Swapping residues in an antibody Fv against CowN

The target was the N(2)-fixation sustaining protein CowN from Vibrio.

Target sequence: MTMQTTIVRTQSQYSPISDEVKTEEMLDRVLGLIDNFKQDNKFWQHFKQKAIAMKNGQGPKTDAQFLLHSNVYYLRELFEDCEDEEGLNILEELERDCF

Starting Fv, numbered sequentially along each chain: VH: EVQLVESGGNLVQPGGSLRLSCEVSGFTISGALLSWVRQAPGQGLEWLSIIASKKLIRYAESVKDRFTISRPDSKNTLYLQMNSLRAEDTGTYFCARLELEIYYGMDVWGQGTTVTVSS VL: DIQMTQSPSSLSASVGDRVTITCQASQDIIDDLNWYQQKPGKAPKLLIYGASNLETGVSSKFSGSGSGTHFTLTISSLQPEDIATYYCQQDYTSIYSFGGGTKVEIK

Here is the predicted structure of the unmutated complex.
């Protein structure tokens, strides 16, 4: 059984740390779909370049949330096209809780 | 037809406050990013702020403690509340839309509204 | 914050000349660089987005190139209607910035 990772949870960090963790999880999921299904798509390849830069600490700390929110309609389409229902559920949570 | 119209520019005293409005039409406001940009007389463009949602707001360092951008959910209007105004805030204030595409160019601009801060 | 340096700050050229304006970013911004034209008394107009993509309705006399930290805007044949100030602007991060502008005039 896989135990929960070493992520430290505190009440003072529920909003910003939870948002950052969910944001990172969403970025990783989207990058996987791009790599598998969108290798020749210019829009998604540029998205990938920015997402990787953000994971590497370039730019304001919350820019990944900006990237995801600004592209929410395209992300929904991506998950629908790839039949990724878990991705849709995670996106809906982000829209409700973090955007 | 996509359109942005600024209003609320006026003559104000240093230390005063002013609220600018930008009325938008022709697009779904939640599907875009909106920005304020100003230009002092004879000077270049200065980006001030951008809003994507209530949680996703950015300010230029020069204004972050004095200006507040907002976009009420039920309205098609963008606001800029400007407090503690200074002479260097004098200029033309534009609102602009950033299209949700691969790149965030400001593809639609308003005509601008003029703010003068002087004694 | 990302600093954008334009050069020259102004230029004067003859009708028909090919004009090149440059923009340098203080860090790698991939191709997240936009170009705007502003005529006196008017709002800026987007010309080029993503370093090299021509905005809908913009004349093909304008072209953009570059990536990373060095970018250029080219006007293939300068005409009187191209008298304007041209600005680059990065949108690589959500803290945007403009270059200082390049004023283009006819000799």
């Amino acid at each position: 059984m896989t135990m929960q990772t070493t992520i430290v949870r505190t009440q003072s960090q529920y909003s910003p740390i939870s948002d950052e963790v969910k944001t990172e999880e969403m970025l990783d999921r989207v990058l996987g779909l791009i790599d598998n299904f969108k290798q020749d798509n210019k829009f998604w390849q540029h998205f990938k370049q920015k997402a990787i830069a953000m994971k590497n600490g370039q730019g304001p700390k919350t820019d990944a949330q900006f990237l995801l929110h600004s592209n929410v309609y395209y992300l929904r389409e991506l998950f629908e096209d790839c039949e990724d229902e878990e991705g849709l559920n995670i996106l809906e949570e982000l829209e409700r809780d973090c955007f | 037809e996509v359109q942005l119209v600024e209003s609320g520019g006026n003559l104000v005293q240093p230390g005063g406050s002013l609220r600018l409005s930008c009325e938008v039409s022709g697009f779904t406001i939640s599907g875009a990013l909106l920005s304020w940009v100003r230009q002092a007389p004879g000077q270049g463009l200065e980006w001030l702020s951008i809003i994507a949602s209530k949680k996703l707001i950015r300010y230029a360092e020069s204004v972050k403690d004095r200006f507040t951008i907002s976009r009420p959910d039920s309205k098609n209007t963008l606001y800029l509340q400007m407090n503690s105004l200074r002479a260097e805030d004098t200029g033309t204030y534009f609102c602009a839309r950033l299209e949700l595409e691969i790149y965030y160019g400001m593809d639609v601009w308003g005509q601008g509204t003029t703010v003068t801060v002087s004694s | 914050d990302i600093q954008m340096t334009q050069s020259p700050s102004s230029l004067s050229a003859s009708v028909g000349d090919r004009v090149t304006i440059t923009c340098q970013a203080s860090q790698d911004i991939i191709d997240d660089l936009n170009w705007y034209q502003q005529k006196p008394g008017k709002a800026p107009k987007l010309l080029i987005y993503g370093a090299s993509n021509l905005e809908t309705g913009v004349s093909s006399k304008f072209s953009g190139s570059g990536s990373g930290t060095h970018f250029t805007l080219t006007i293939s044949s300068l005409q009187p209607e191209d008298i304007a100030t041209y600005y680059c602007q990065q949108d690589y991060t959500s803290i945007y910035s403009f270059g200082g502008g390049t004023k283009v005039e006819i000799k």

All structures and binding effects here were predicted by computation, and none was measured.

In the first trial, the binder was modified through VH G31R + I102V + Y104F, and its predicted affinity held steady. R31 in CDR-H1 gained a hydrogen bond to target Y73, while V102 in CDR-H3 only grazed target Y74. Without its hydroxyl, F104 lost the hydrogen bond to target N71. Gain and loss may have cancelled, and the starting design remained the incumbent, the design to beat.

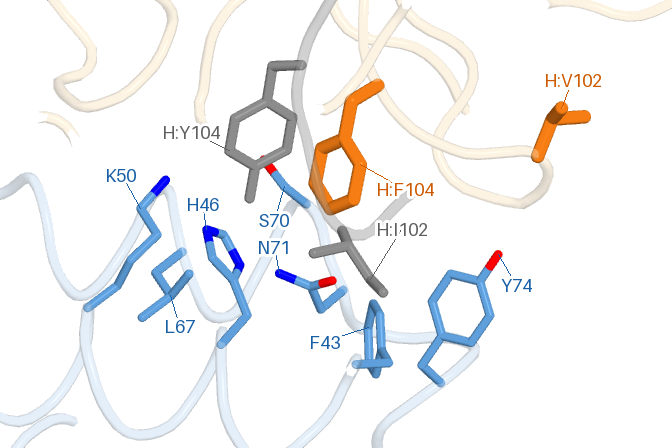
VH Y104F and I102V near target K50, N71 and Y74, with old side chains gray, new ones orange and target residues blue. Only one of the repeated predictions is pictured each time, with dashes for its possible hydrogen bonds; the text counts only contacts that most of the models share.

For VH I57L + VL D31Y + Y92V, the computed guess was unchanged binding. VH position 57 skimmed target F66 with either side chain. In CDR-L1, Y31 replaced a hydrogen bond to target H46 with packing, and in CDR-L3, V92 lost a backbone hydrogen bond to target K50. New contacts elsewhere, including a hydrogen bond from VH E101 to target Y74, perhaps compensated. The incumbent stayed.

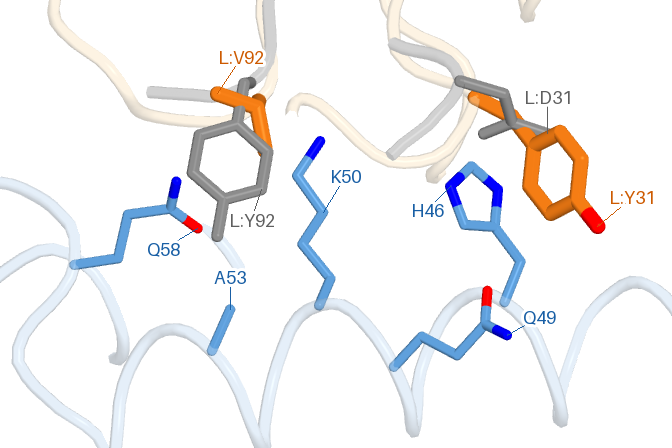
VL Y92V and D31Y beside target H46, K50 and Q58.

Carrying VH S53R + L56P + VL D91I, the binder was predicted to bind less readily. In CDR-H2, R53 left target H69 for the backbone of target E95 and F99, and P56 also lost H69. Nearby, VH K55 gave up its hydrogen bond to the target D97 backbone. VL I91 kept its backbone bond to target K50, so the damage probably lay in CDR-H2, where a long arginine and a rigid proline may have fitted poorly. All were discarded.

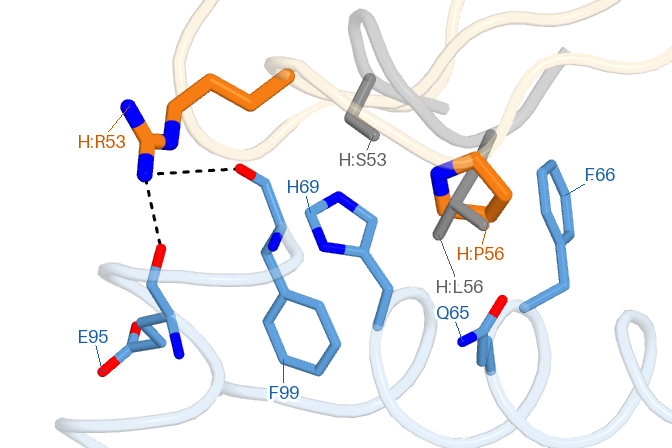
VH L56P and S53R with target F66, H69, E95 and F99.

What VH L56D + L100Y + VL Y92M did, basically, was leave modelled binding as it was. D56 traded packing on target Q65, F66 and H69 for a hydrogen bond to H69. Y100 in CDR-H3 rested on target S70 as leucine had, and M92 lost the backbone bond to target K50. Fresh CDR-H3 packing on target F47, K50 and F66 may have offset the losses. None was kept.

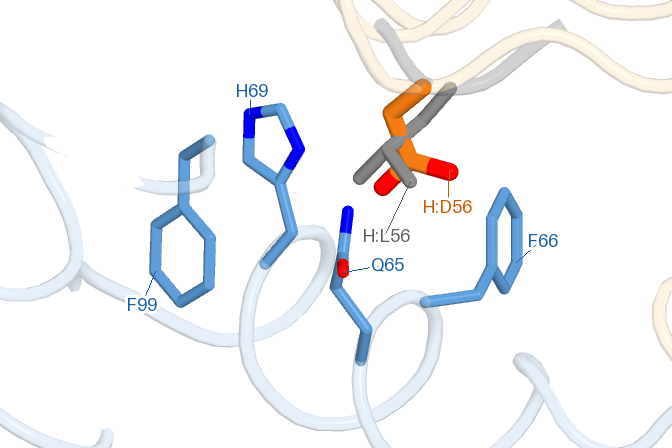
VH L56D facing target Q65, F66 and H69.

For VH K55M + VL T93V + S94Y, the predicted effect on binding was unfavorable. M55, lacking lysine's amine, lost the hydrogen bond to the target D97 backbone and made no lasting contact. V93 came off target P60. VL S94 had hydrogen-bonded to target D63 through both backbone and side chain, whereas Y94 merely packed on D63 and F66. Losing these polar anchors probably hurt, and the incumbent stood.

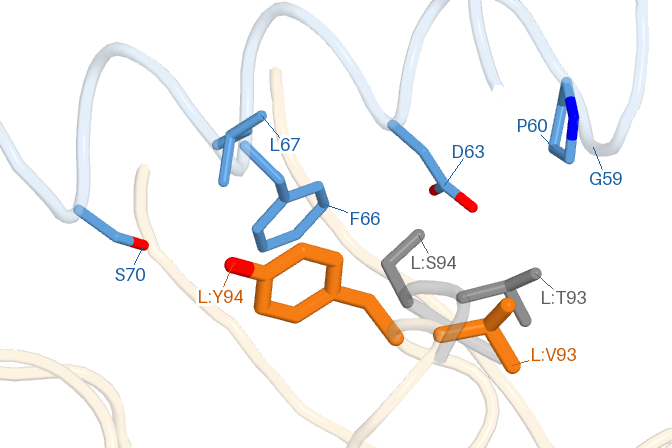
VL S94Y and T93V near target P60, D63 and F66.

With VL D32Y + D91W + S94H, the binder's predicted affinity fell. D32 had formed a salt bridge with target K50 and a hydrogen bond with target H46, but Y32 only lay against K50. The backbone bonds from VL 91 and 92 to that lysine vanished too, and H94 lost the hydrogen bonds to target D63. Aromatic bulk seemed a poor substitute for pairing with these charged residues, and the swaps were dropped.

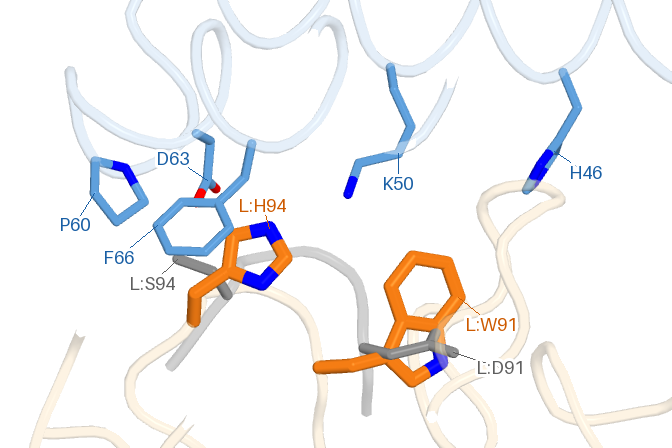
VL S94H and D91W with target K50, D63 and F66.

The computed guess for VH S53R + VL D31H + S94D was much weaker binding. The complex could not be modelled reliably, so the new contacts were unknown. D94 would have put a negative charge beside target D63, making repulsion plausible, though either companion swap could have contributed. The incumbent was retained.

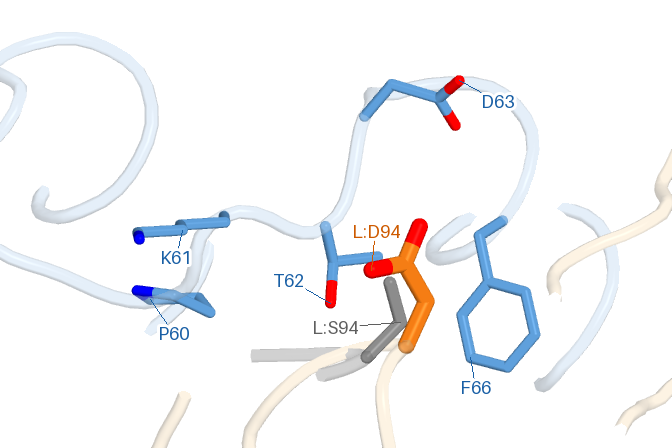
VL S94D near target P60, D63 and F66.

Bearing VH S53T + L56I + VL D31R, the binder was expected to bind about as before. T53 and I56 both preserved their old packing and added target F99. However, R31 lost hold of target H46, and VH A52 and R58 slipped off target F66. The exchange looked roughly even, and nothing was carried forward.

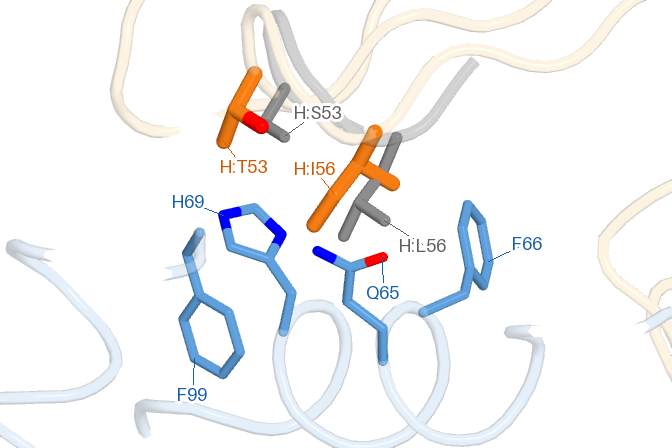
VH L56I and S53T against target F66, H69 and F99.

In essence, VH A52L + VL D32G + S94G reduced predicted binding. L52 in CDR-H2 extended its packing to target S70 but lost a backbone bond to target H69. G32 gave up target H46 and K50, while G94 kept only the backbone bond to target D63. New CDR-H3 contacts apparently could not repay the missing VL side chains, so the incumbent stayed.

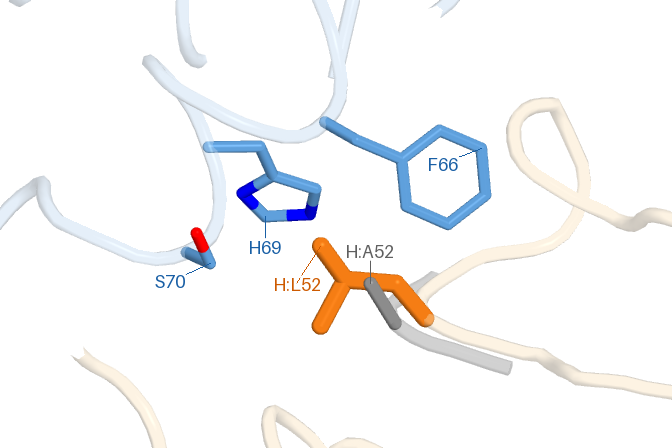
VH A52L beside target F66, H69 and S70.

For VH S53T + I102Q, the modelled effect on binding was favorable. Threonine's extra methyl group let position 53 reach target F99 while staying on H69. Q102 only brushed target Y74, where isoleucine had made no stable contact. VH K55 gained a salt bridge with target D19, but that had also appeared in neutral trials, as had T53, so the contacts did not settle the cause. This design became the incumbent.

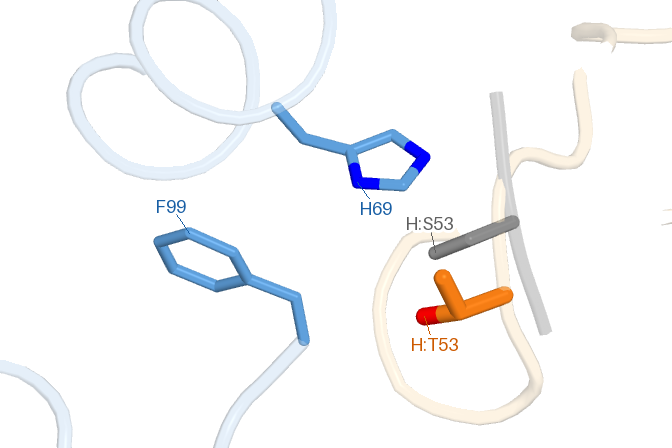
VH S53T with target H69 and F99.

Through VH E101G + VL I30L + D31S, the binder was modified again, and its predicted affinity rose. G101 surrendered packing on target Y73 but formed a backbone-to-backbone hydrogen bond with target S70, perhaps because glycine let CDR-H3 settle closer. L30 packed on target H46 and Q49 as isoleucine had. S31 lost the hydrogen bond to H46, which suggested that this bond was dispensable. All three swaps were carried forward.

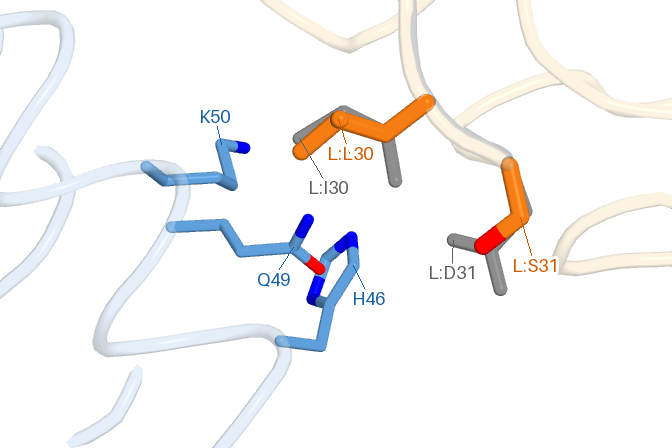
VL I30L and D31S beside target H46, Q49 and K50.

For VH G31H + A52G + L56V, the computed guess was weaker binding. H31 found no steady partner, and G52 lost its light touch on target F66. The shorter V56 left target Q65 but gained packing and a backbone bond at target F99. Meanwhile VH T53 came off F99 and VH R58 off F66. With CDR-H2 also gaining other backbone bonds, the contacts did not clearly explain the decline. The swaps were set aside.

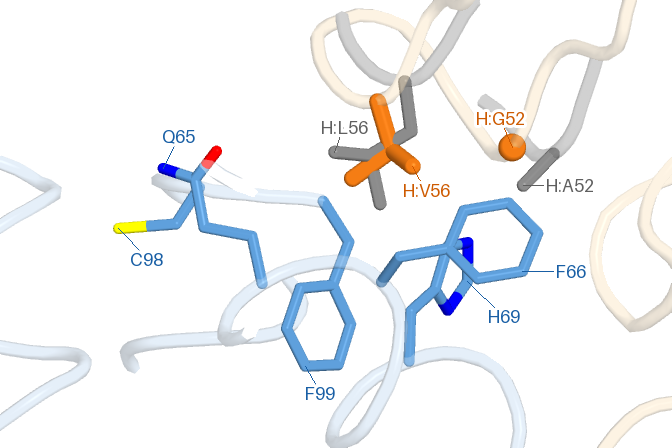
VH L56V and A52G near target Q65, F66, H69 and F99.

Given VH L33Y + R58Q + VL Y92F, the binder was predicted to bind more readily. L33 in CDR-H1 had packed only on target F66. Y33 spread across F66, H69 and S70, and hydrogen-bonded to H69 and the S70 backbone. F92 kept the backbone bond to target K50 and extended its packing to target A53 and Q58. These gains presumably outweighed the change in CDR-H2, where VH Q58 packed on target P60 but lost arginine's contacts with T62 and F66 and its salt bridge with D63. This became the new incumbent.

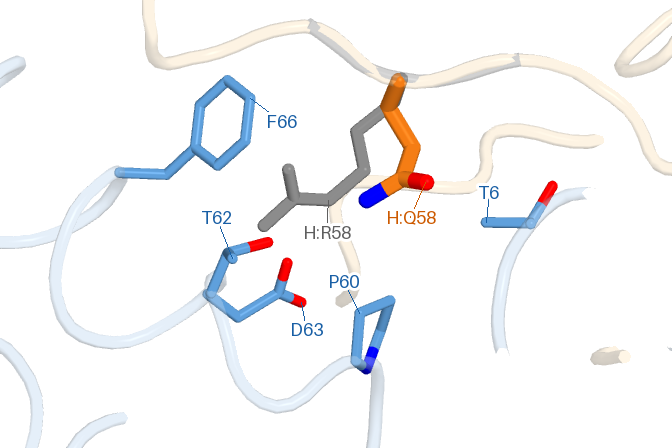
VH R58Q near target P60, T62, D63 and F66, with the old binder laid onto the new pose.

What VH L100F + VL D32Y + S94G did was sharply reduce predicted binding. F100 added packing on target H69, but Y32 again forfeited the salt bridge with target K50 and the hydrogen bond to H46. G94 again lacked the side-chain bond to target D63. Since tyrosine had been tolerated at VH 100, the VL swaps were the likelier cause. The incumbent held.

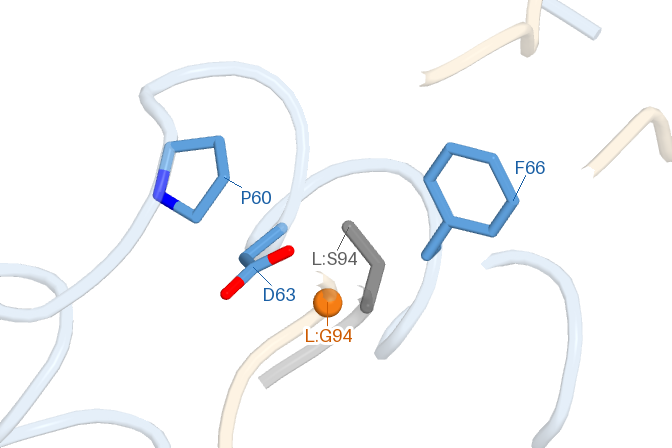
VL S94G next to target P60, D63 and F66.

For VH Y33H + L100H + VL D32P, the predicted effect was strongly unfavorable. The shorter H33 kept a hydrogen bond to target H69 but lost the one to the S70 backbone, and H100 only skimmed S70 and Y74. P32 packed on target H46, Q49 and K50 without aspartate's polar bonds, and VL F92 lost its backbone bond to K50. Polar contacts in both chains had given way, which probably explained the drop, and the swaps were rejected.

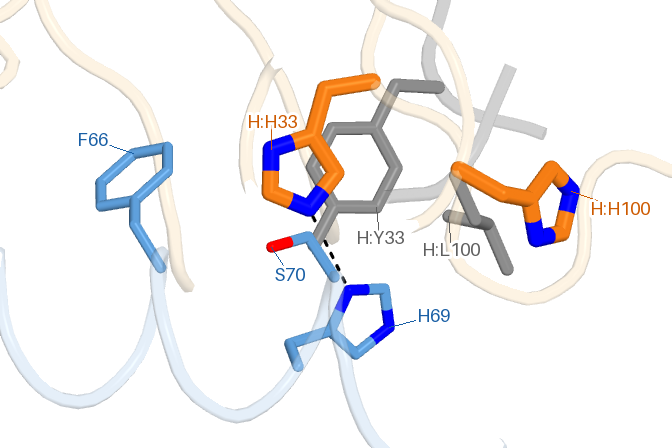
VH Y33H and L100H with target F66, H69 and S70.

The best design overall carried VH L33Y + S53T + R58Q + E101G + I102Q and VL I30L + D31S + Y92F. It was predicted to bind far better than the start, with a confidently modelled interface in which VH Q102 now hydrogen-bonded to target H46 and the F43 backbone.

Final sequence: VH: EVQLVESGGNLVQPGGSLRLSCEVSGFTISGAYLSWVRQAPGQGLEWLSIIATKKLIQYAESVKDRFTISRPDSKNTLYLQMNSLRAEDTGTYFCARLELGQYYGMDVWGQGTTVTVSS VL: DIQMTQSPSSLSASVGDRVTITCQASQDILSDLNWYQQKPGKAPKLLIYGASNLETGVSSKFSGSGSGTHFTLTISSLQPEDIATYYCQQDFTSIYSFGGGTKVEIK

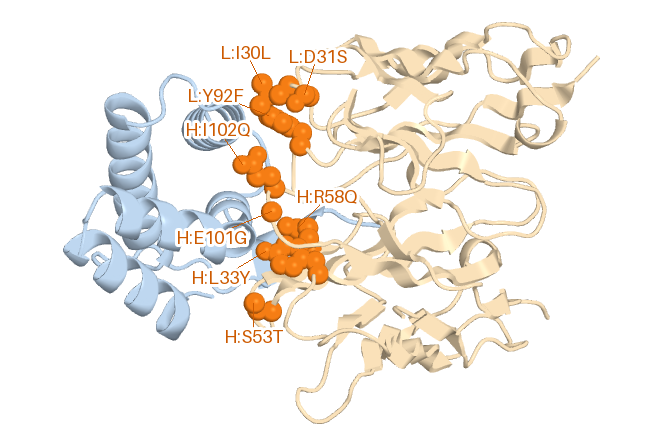
The whole final complex, with the target pale blue, the binder pale orange and side chains that differ from the start as orange spheres.

The predictions favored a binder that covered the helical patch at target F66, H69 and S70 with both packing and hydrogen bonds. That meant tyrosine at VH 33, alanine at 52, threonine at 53, leucine at 56 and glycine at 101, with VH K55 reaching the target D97 backbone. On the light chain, they favored acidic VL D32 for target H46 and K50, small, hydroxyl-bearing VL S94 for target D63, and phenylalanine at VL 92 against target K50, A53 and Q58. VL 31 tolerated varied side chains. Because swaps always came in groups, each preference remained an inference. The clearest things to avoid were arginine at VH 53 and replacing VL D32 or S94, since every design that did so had weaker predicted binding.